The target is a peptidase A2 domain-containing protein from Solanum.

Target sequence: MINQVVRGHRISFGDEELPFEGRMHNKALHVTLMCRDKIINRVLIDDGSDLNICPLSTLRQLKFDLGKLQQNQVNVRAFDGVQRDTLGAVNLDVQIGPAEFKVEFQVLDINTSYNLLLGRPFIHMAGAVPSTLHQLMKFVWKDQELVIYVEGSHSNGYAPIIDNISRGCDFYTVELVNATGDDLASPPMHTYAR

Starting binder sequence: MLKQQLFNADGDVVIEIDLDEFFDLDLDEDTTYKETFTYYNEETGDTLRVDVYAAIDDNDPNITTLLIHFRLNGRFMGSRLLSRKN

Co-folded model of the target and the binder:
Amino acid sequence: MINQVVRGHRISFGDEELPFEGRMHNKALHVTLMCRDKIINRVLIDDGSDLNICPLSTLRQLKFDLGKLQQNQVNVRAFDGVQRDTLGAVNLDVQIGPAEFKVEFQVLDINTSYNLLLGRPFIHMAGAVPSTLHQLMKFVWKDQELVIYVEGSHSNGYAPIIDNISRGCDFYTVELVNATGDDLASPPMHTYAR
Amino acid sequence: MLKQQLFNADGDVVIEIDLDEFFDLDLDEDTTYKETFTYYNEETGDTLRVDVYAAIDDNDPNITTLLIHFRLNGRFMGSRLLSRKN
Repeated sequence: MINQVVRGHRISFGDEELPFEGRMHNKALHVTLMCRDKIINRVLIDDGSDLNICPLSTLRQLKFDLGKLQQNQVNVRAFDGVQRDTLGAVNLDVQIGPAEFKVEFQVLDINTSYNLLLGRPFIHMAGAVPSTLHQLMKFVWKDQELVIYVEGSHSNGYAPIIDNISRGCDFYTVELVNATGDDLASPPMHTYAR
Repeated sequence: MLKQQLFNADGDVVIEIDLDEFFDLDLDEDTTYKETFTYYNEETGDTLRVDVYAAIDDNDPNITTLLIHFRLNGRFMGSRLLSRKN
């Protein structure tokens, strides 16, 4: 369990937040964000990277004018030792949940399984605490702890979203209801005790 | 039929969204469709807001992706991501 205090909040991860597989998985941590009014899935959170990376294909999908790339002298070396030239840098405003961040990406002409890579420059700037074990990323935004769920576990048919344990016992429950025989997007719900 | 429902503590449905309507939208690759649903609880003063964004998937133009944001009294409570092949 990792504990970090951010502006009077303690960020922690409990066993009840583990994905369905428990600890028996090796999944990467992917999130979804919005950028330039587009939904971008398969955004890799990688605290092993000292750069944020935007593949050229993603930049084309965003309809970014490539003539406006900021030329730089950054060389990128992948884990396999292959040096790659950047096409330049771009600053993009990305929205993760309610939070907006201005993020500098190095632009590479590469084929990858991710659409964006958010490395330590983003993770540290946001004060984010990712957990590949729990398949969650947490950070404090406007004195509120945000929990960002990964794509692969978000559709348990259960949204962990509104549990208003407030004075007066007014709670709002959120459910995804699927009709028999139609396109089921969610795995079976996983019941948990509180 | 796929629906997003929100319930109050008494088990009453306070917001109901037909998600099939969003998956069935005829979107081009450049469009993100947004629709907002709200509910005001006169007894508590609570305001629920649900924003649904629909767009063609970044990786497969035959897939539509929905991003659903949930807010209570302006506070972000979470999100849901759903995808379906057209």

All structures and binding changes described here are computed predictions, and none has been checked by measurement.

## Round 1: T32Y

T32Y, in a binder loop, is predicted to be harmful. It replaces a small polar side chain with a bulky aromatic one, but neither version of the binder can be placed reliably on the target, so contacts offer no explanation. The starting design remains the parent, on which the next variant is built.

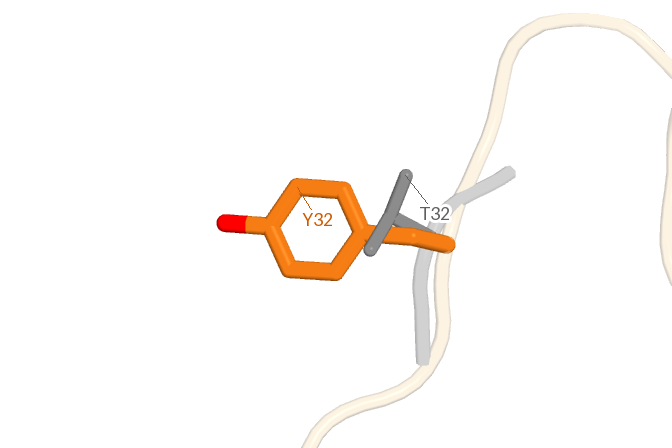
Binder T32Y with no target residue near enough to draw; close-ups show the old side chain in gray, the new one in orange and target residues in blue. The close-ups each come from a single predicted structure, whose polar contacts are dashed; the text follows the consensus of the predictions, so the two can differ.

## Round 2: L6F+L81Q

The calculation is indifferent to L6F+L81Q. The binder's first strand gains an aromatic ring and its sixth trades a leucine for a polar amide. The binding mode stays uncertain, and neither substitution is kept.

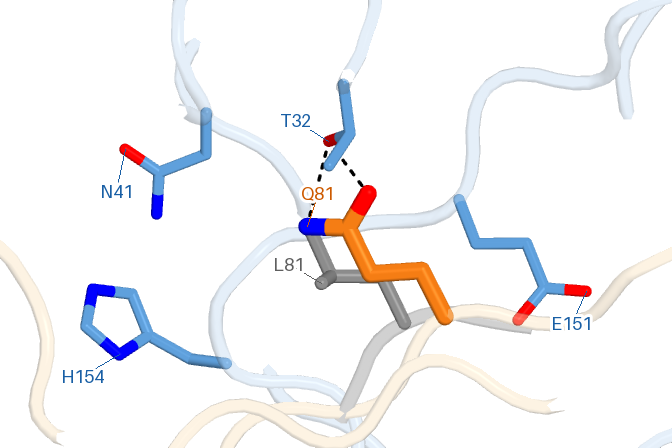
Binder L81Q with target T32, N41, E151 and H154.

## Round 3: T32Y+R80L

T32Y+R80L is disfavored by the calculation. The loop tyrosine now comes with the loss of a positive charge on the sixth strand. With no dependable arrangement of the two proteins, the role of R80L is unclear, and the parent stays.

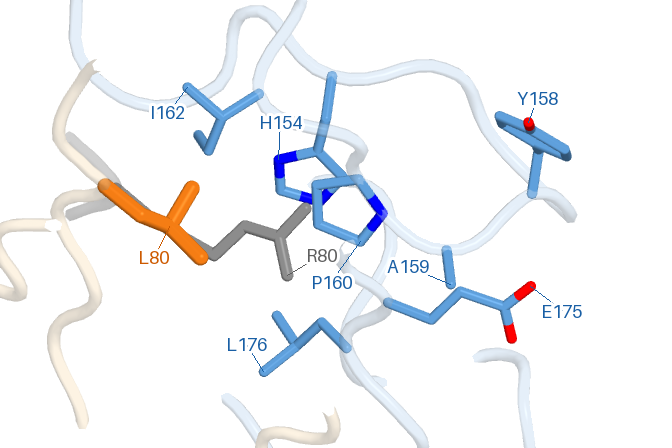
Binder R80L with target residues including Y158, A159, P160 and I162.

## Round 4: Q4W+F76H

Together, Q4W+F76H are predicted to destabilize the complex. The first strand receives a large indole, and the sixth exchanges a phenyl ring for a more polar imidazole. The placement is again too uncertain to interpret, and both substitutions are dropped.

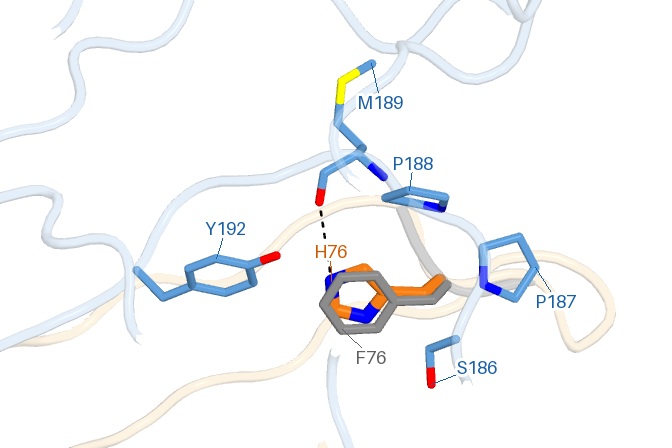
Binder F76H, with the old binder overlaid on the new pose, beside target S186, P187, P188, M189 and Y192.

## Round 5: L6I

L6I is predicted to be strongly advantageous. The binder now has a well-defined position, with I6 on its first strand resting against target Y172 and V174.

Leucine and isoleucine are equal in size, but isoleucine branches at the beta carbon, which suits a strand. It may steady this strand while presenting a hydrophobic surface of suitable shape. Phenylalanine lacks that branch and brought no predicted gain, although it was tried only alongside L81Q. The L6I variant becomes the parent.

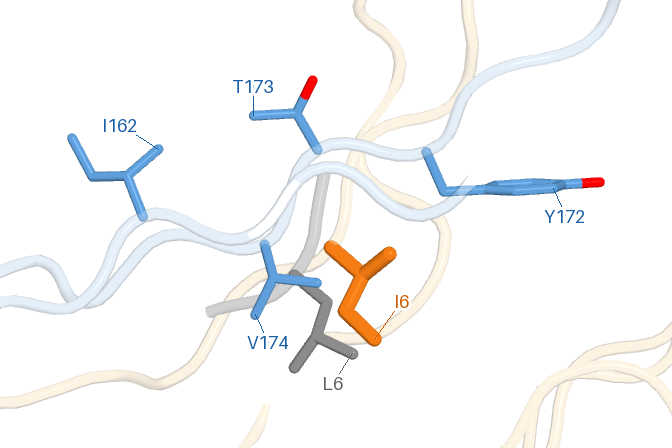
Binder L6I with target I162, Y172, T173 and V174.

## Round 6: N59Y

The loop substitution N59Y is predicted to be damaging. Binder N59 only grazes target R42 and N115, whereas the tyrosine forms a hydrogen bond to N115. However, the binder shifts, breaking the backbone hydrogen bonds from its M1 and Q5 to target A179 and E175, and separating its I6 from target Y172. The local gain probably costs too much strand pairing, and N59 is retained.

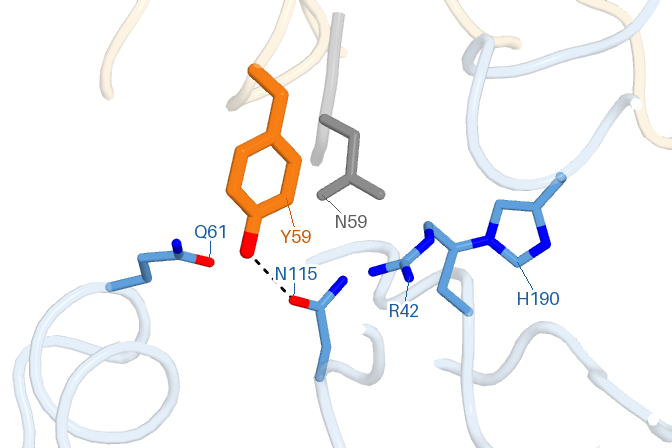
Binder N59Y with target R42, Q61, N115 and H190.

## Round 7: K3W+D46Q

K3W+D46Q is strongly disfavored by the calculation. On the first strand, binder position 3 keeps its backbone hydrogen bond to target V177. On the fourth, D46 lies against target Y172 and hydrogen-bonds to it, while Q46 makes only glancing contact with target F171 and Y172.

Glutamine removes a like charge near target D170, but that relief may be outweighed by the lost interactions and a shift of the binder. The tryptophan could also contribute. Neither substitution is kept.

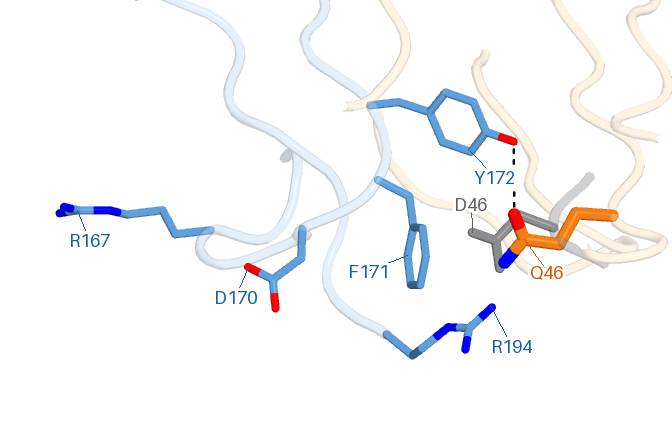
Binder D46Q with target R167, D170, F171, Y172 and R194.

## Round 8: F76I

F76I is predicted to destabilize the complex severely. In the parent, F76 on the sixth strand sits against target G97 and P98, and its backbone hydrogen-bonds to target Q144. With isoleucine, the binder no longer has a clear binding mode. Hydrophobicity alone seems insufficient here, perhaps because a flat ring fits against glycine and proline better than a branched chain does. The parent is unchanged.

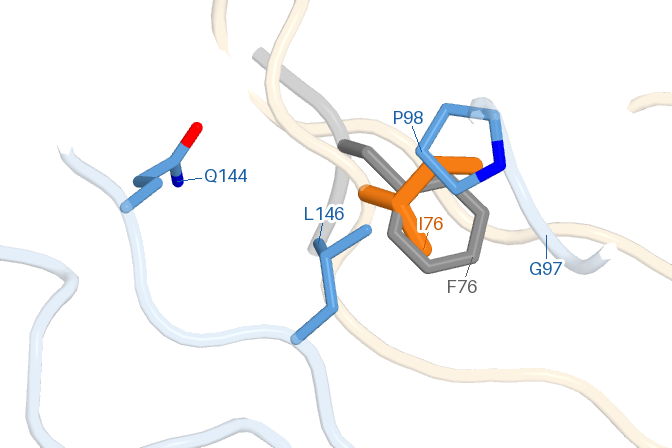
Binder F76I with target G97, P98, Q144 and L146.

## Round 9: F76S

At the same position, F76S is predicted to be very harmful. Serine is too small to replace the ring's contact with target G97 and P98, and the binder's placement again becomes uncertain. Both replacements suggest a need for a broad, nonpolar aromatic face, and F76 stays.

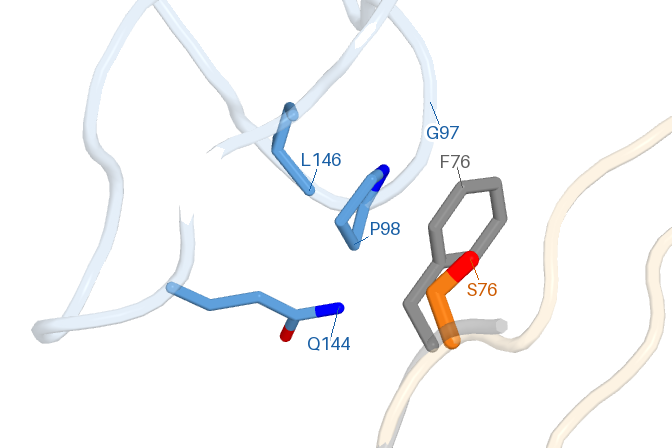
Binder F76S, overlaid on the parent's pose, with target G97, P98, Q144 and L146.

## Round 10: F7K+R71Y

The calculation strongly favors F7K+R71Y. On the first strand, binder F7 lies against target T173 and E175. Lysine preserves the backbone hydrogen bond to T173 and the contact with E175, and adds a salt bridge to that glutamate. On the fifth strand, binder R71 scarcely reaches target P98, whereas tyrosine settles against it.

The binder also moves, bringing its Q4 onto target V174 and its L67 onto target I39 and I161. Binder I6 and N41 lose their contacts with target Y172, and binder E29 loses a hydrogen bond to target K38. Charge pairing and ring-on-proline packing are both plausible gains, but this round cannot separate them. Both substitutions enter the parent.

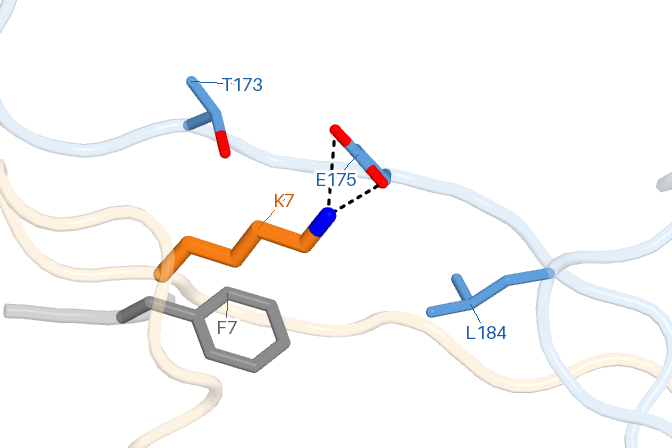
Binder F7K with target T173, E175 and L184.

## Round 11: D58F+L82K

D58F+L82K is predicted to stabilize the complex. Binder loop residue D58 forms a salt bridge with target K38. Phenylalanine gives that up to nestle among target K38, I40, T58, Q61, L62 and N115, with a hydrogen bond from its backbone to Q61. On the sixth strand, K82 keeps the leucine's contact with target Y158 and also reaches G157.

Elsewhere, binder Q4 gains packing against target Y158 and L176, and the backbone of binder D20 bonds to Y158, while binder Q4, R80 and S83 lose hydrogen bonds. Burying a ring in a partly hydrophobic patch may be worth more than the salt bridge, though neither substitution is tested alone. Both are carried forward.

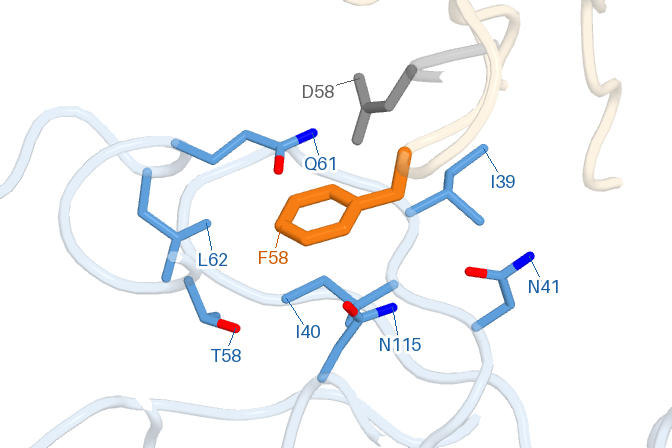
Binder D58F with target residues including I40, T58, Q61, L62 and N115.

## Round 12: L2A+I15F

The pair L2A+I15F is predicted to be harmful. Binder L2, on the first strand, rests on target N178, while alanine merely brushes target E175 and V174. Position 15, on the second strand, makes no lasting target contact in either form. Binder Q4 moves from target Y158 and L176 to F171 and Y172, suggesting that the first strand slides along the target, possibly for want of its leucine anchor. The parent is kept.

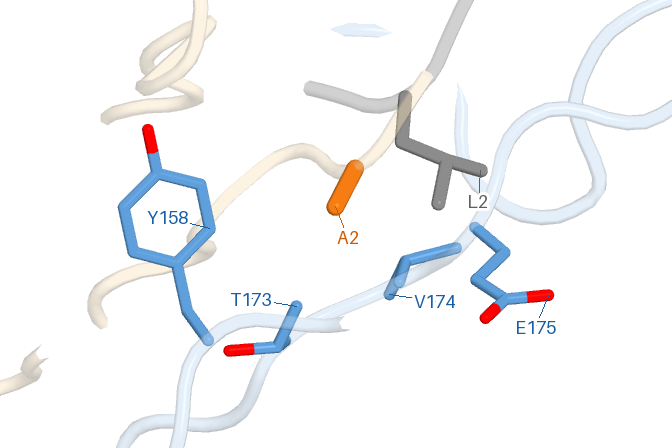
Binder L2A, with the old binder overlaid on the new pose, beside target Y158, T173, V174 and E175.

## Round 13: E43M+S79R

E43M+S79R is predicted to be tolerated, with no clear gain. Binder loop position 43 has no persistent target contact before or after. On the sixth strand, S79 packs and pairs its backbone with target I161 and I162, whereas arginine hydrogen-bonds to the backbone of target T32.

The binder shifts, losing contacts from its Q4 and D20. A new salt bridge from its D30 to target K38, and packing of its A55 against target I39, may help compensate. Neither substitution is adopted.

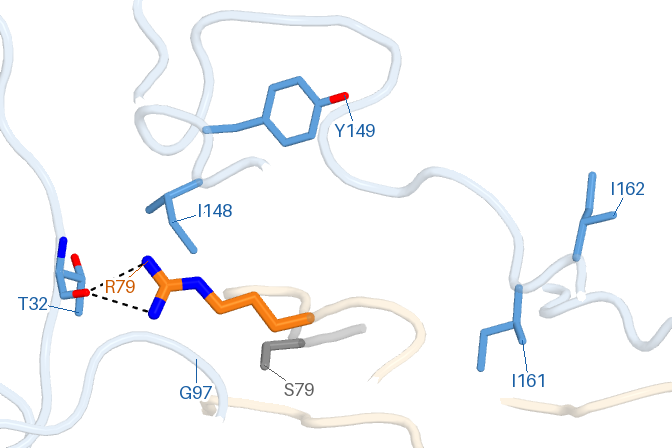
Binder S79R with target residues including T32, I161 and I162.

## Round 14: L67D+M77F

The calculation disfavors L67D+M77F. On the fifth strand, binder L67 touches target M34, I39 and I161, but aspartate retains only I39. On the sixth, M77 pairs its backbone with target N164, while F77 has no stable contact in the shifted complex. Placing a charge against a hydrophobic patch is probably costly, although the lost backbone pairing could matter too. The parent stands.

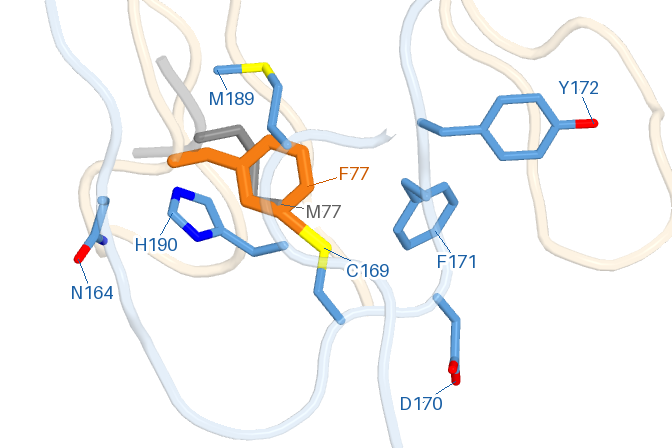
Binder M77F with target residues including N164, C169, D170, F171 and Y172.

## Round 15: L66R

L66R, on the fifth strand, is predicted to be damaging. Both side chains lie against target Y158, but with arginine present, binder Q4 loses its packing with that tyrosine and binder D20 loses its hydrogen bonds to it. The long, charged side chain seems to disturb this cluster, and new contacts such as binder V14 with target Y172 apparently do not make up for it. L66 is retained.

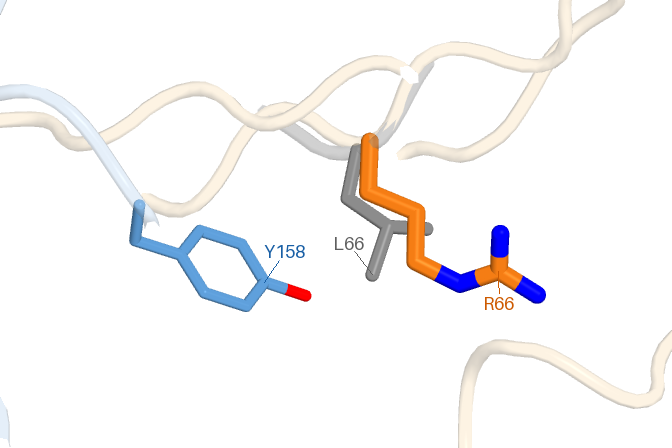
Binder L66R with target Y158.

## What the predictions favor

The best design is the round 11 variant, L6I+F7K+D58F+R71Y+L82K. It is predicted to bind far better than the start, through a confidently modelled interface.

Final binder sequence: MLKQQIKNADGDVVIEIDLDEFFDLDLDEDTTYKETFTYYNEETGDTLRVDVYAAIDFNDPNITTLLIHFYLNGRFMGSRLKSRKN

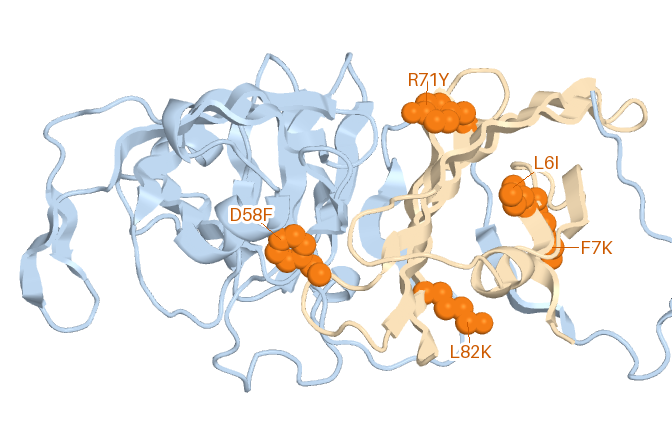
The final complex, with the target in pale blue, the binder in pale orange and side chains that differ from the start as orange spheres.

The predictions favor a binder that pairs backbones with two stretches of the target: its first strand and adjoining loop with target F171 to E175, and its sixth strand with target A159 to N164. They prefer a beta-branched hydrophobic residue at binder position 6, against target V174, and a phenyl ring at 76, against target P98. Leucine is preferred to arginine at 66, beside target Y158. Each of these preferences rests on single substitutions.

Paired substitutions support more tentative choices: a positive charge at binder position 7 for target E175, an aromatic ring at 58 for the patch around target I40 and L62, and leucines at 2 and 67, the latter covering target M34, I39 and I161. Binder Y71 and K82 also belong to favored pairs, although Y71 is not among the final design's steady contacts.

The calculations argue against removing the ring at binder position 76, putting a charge at 66 or probably 67, and gaining a loop hydrogen bond at the expense of the first strand's pairing.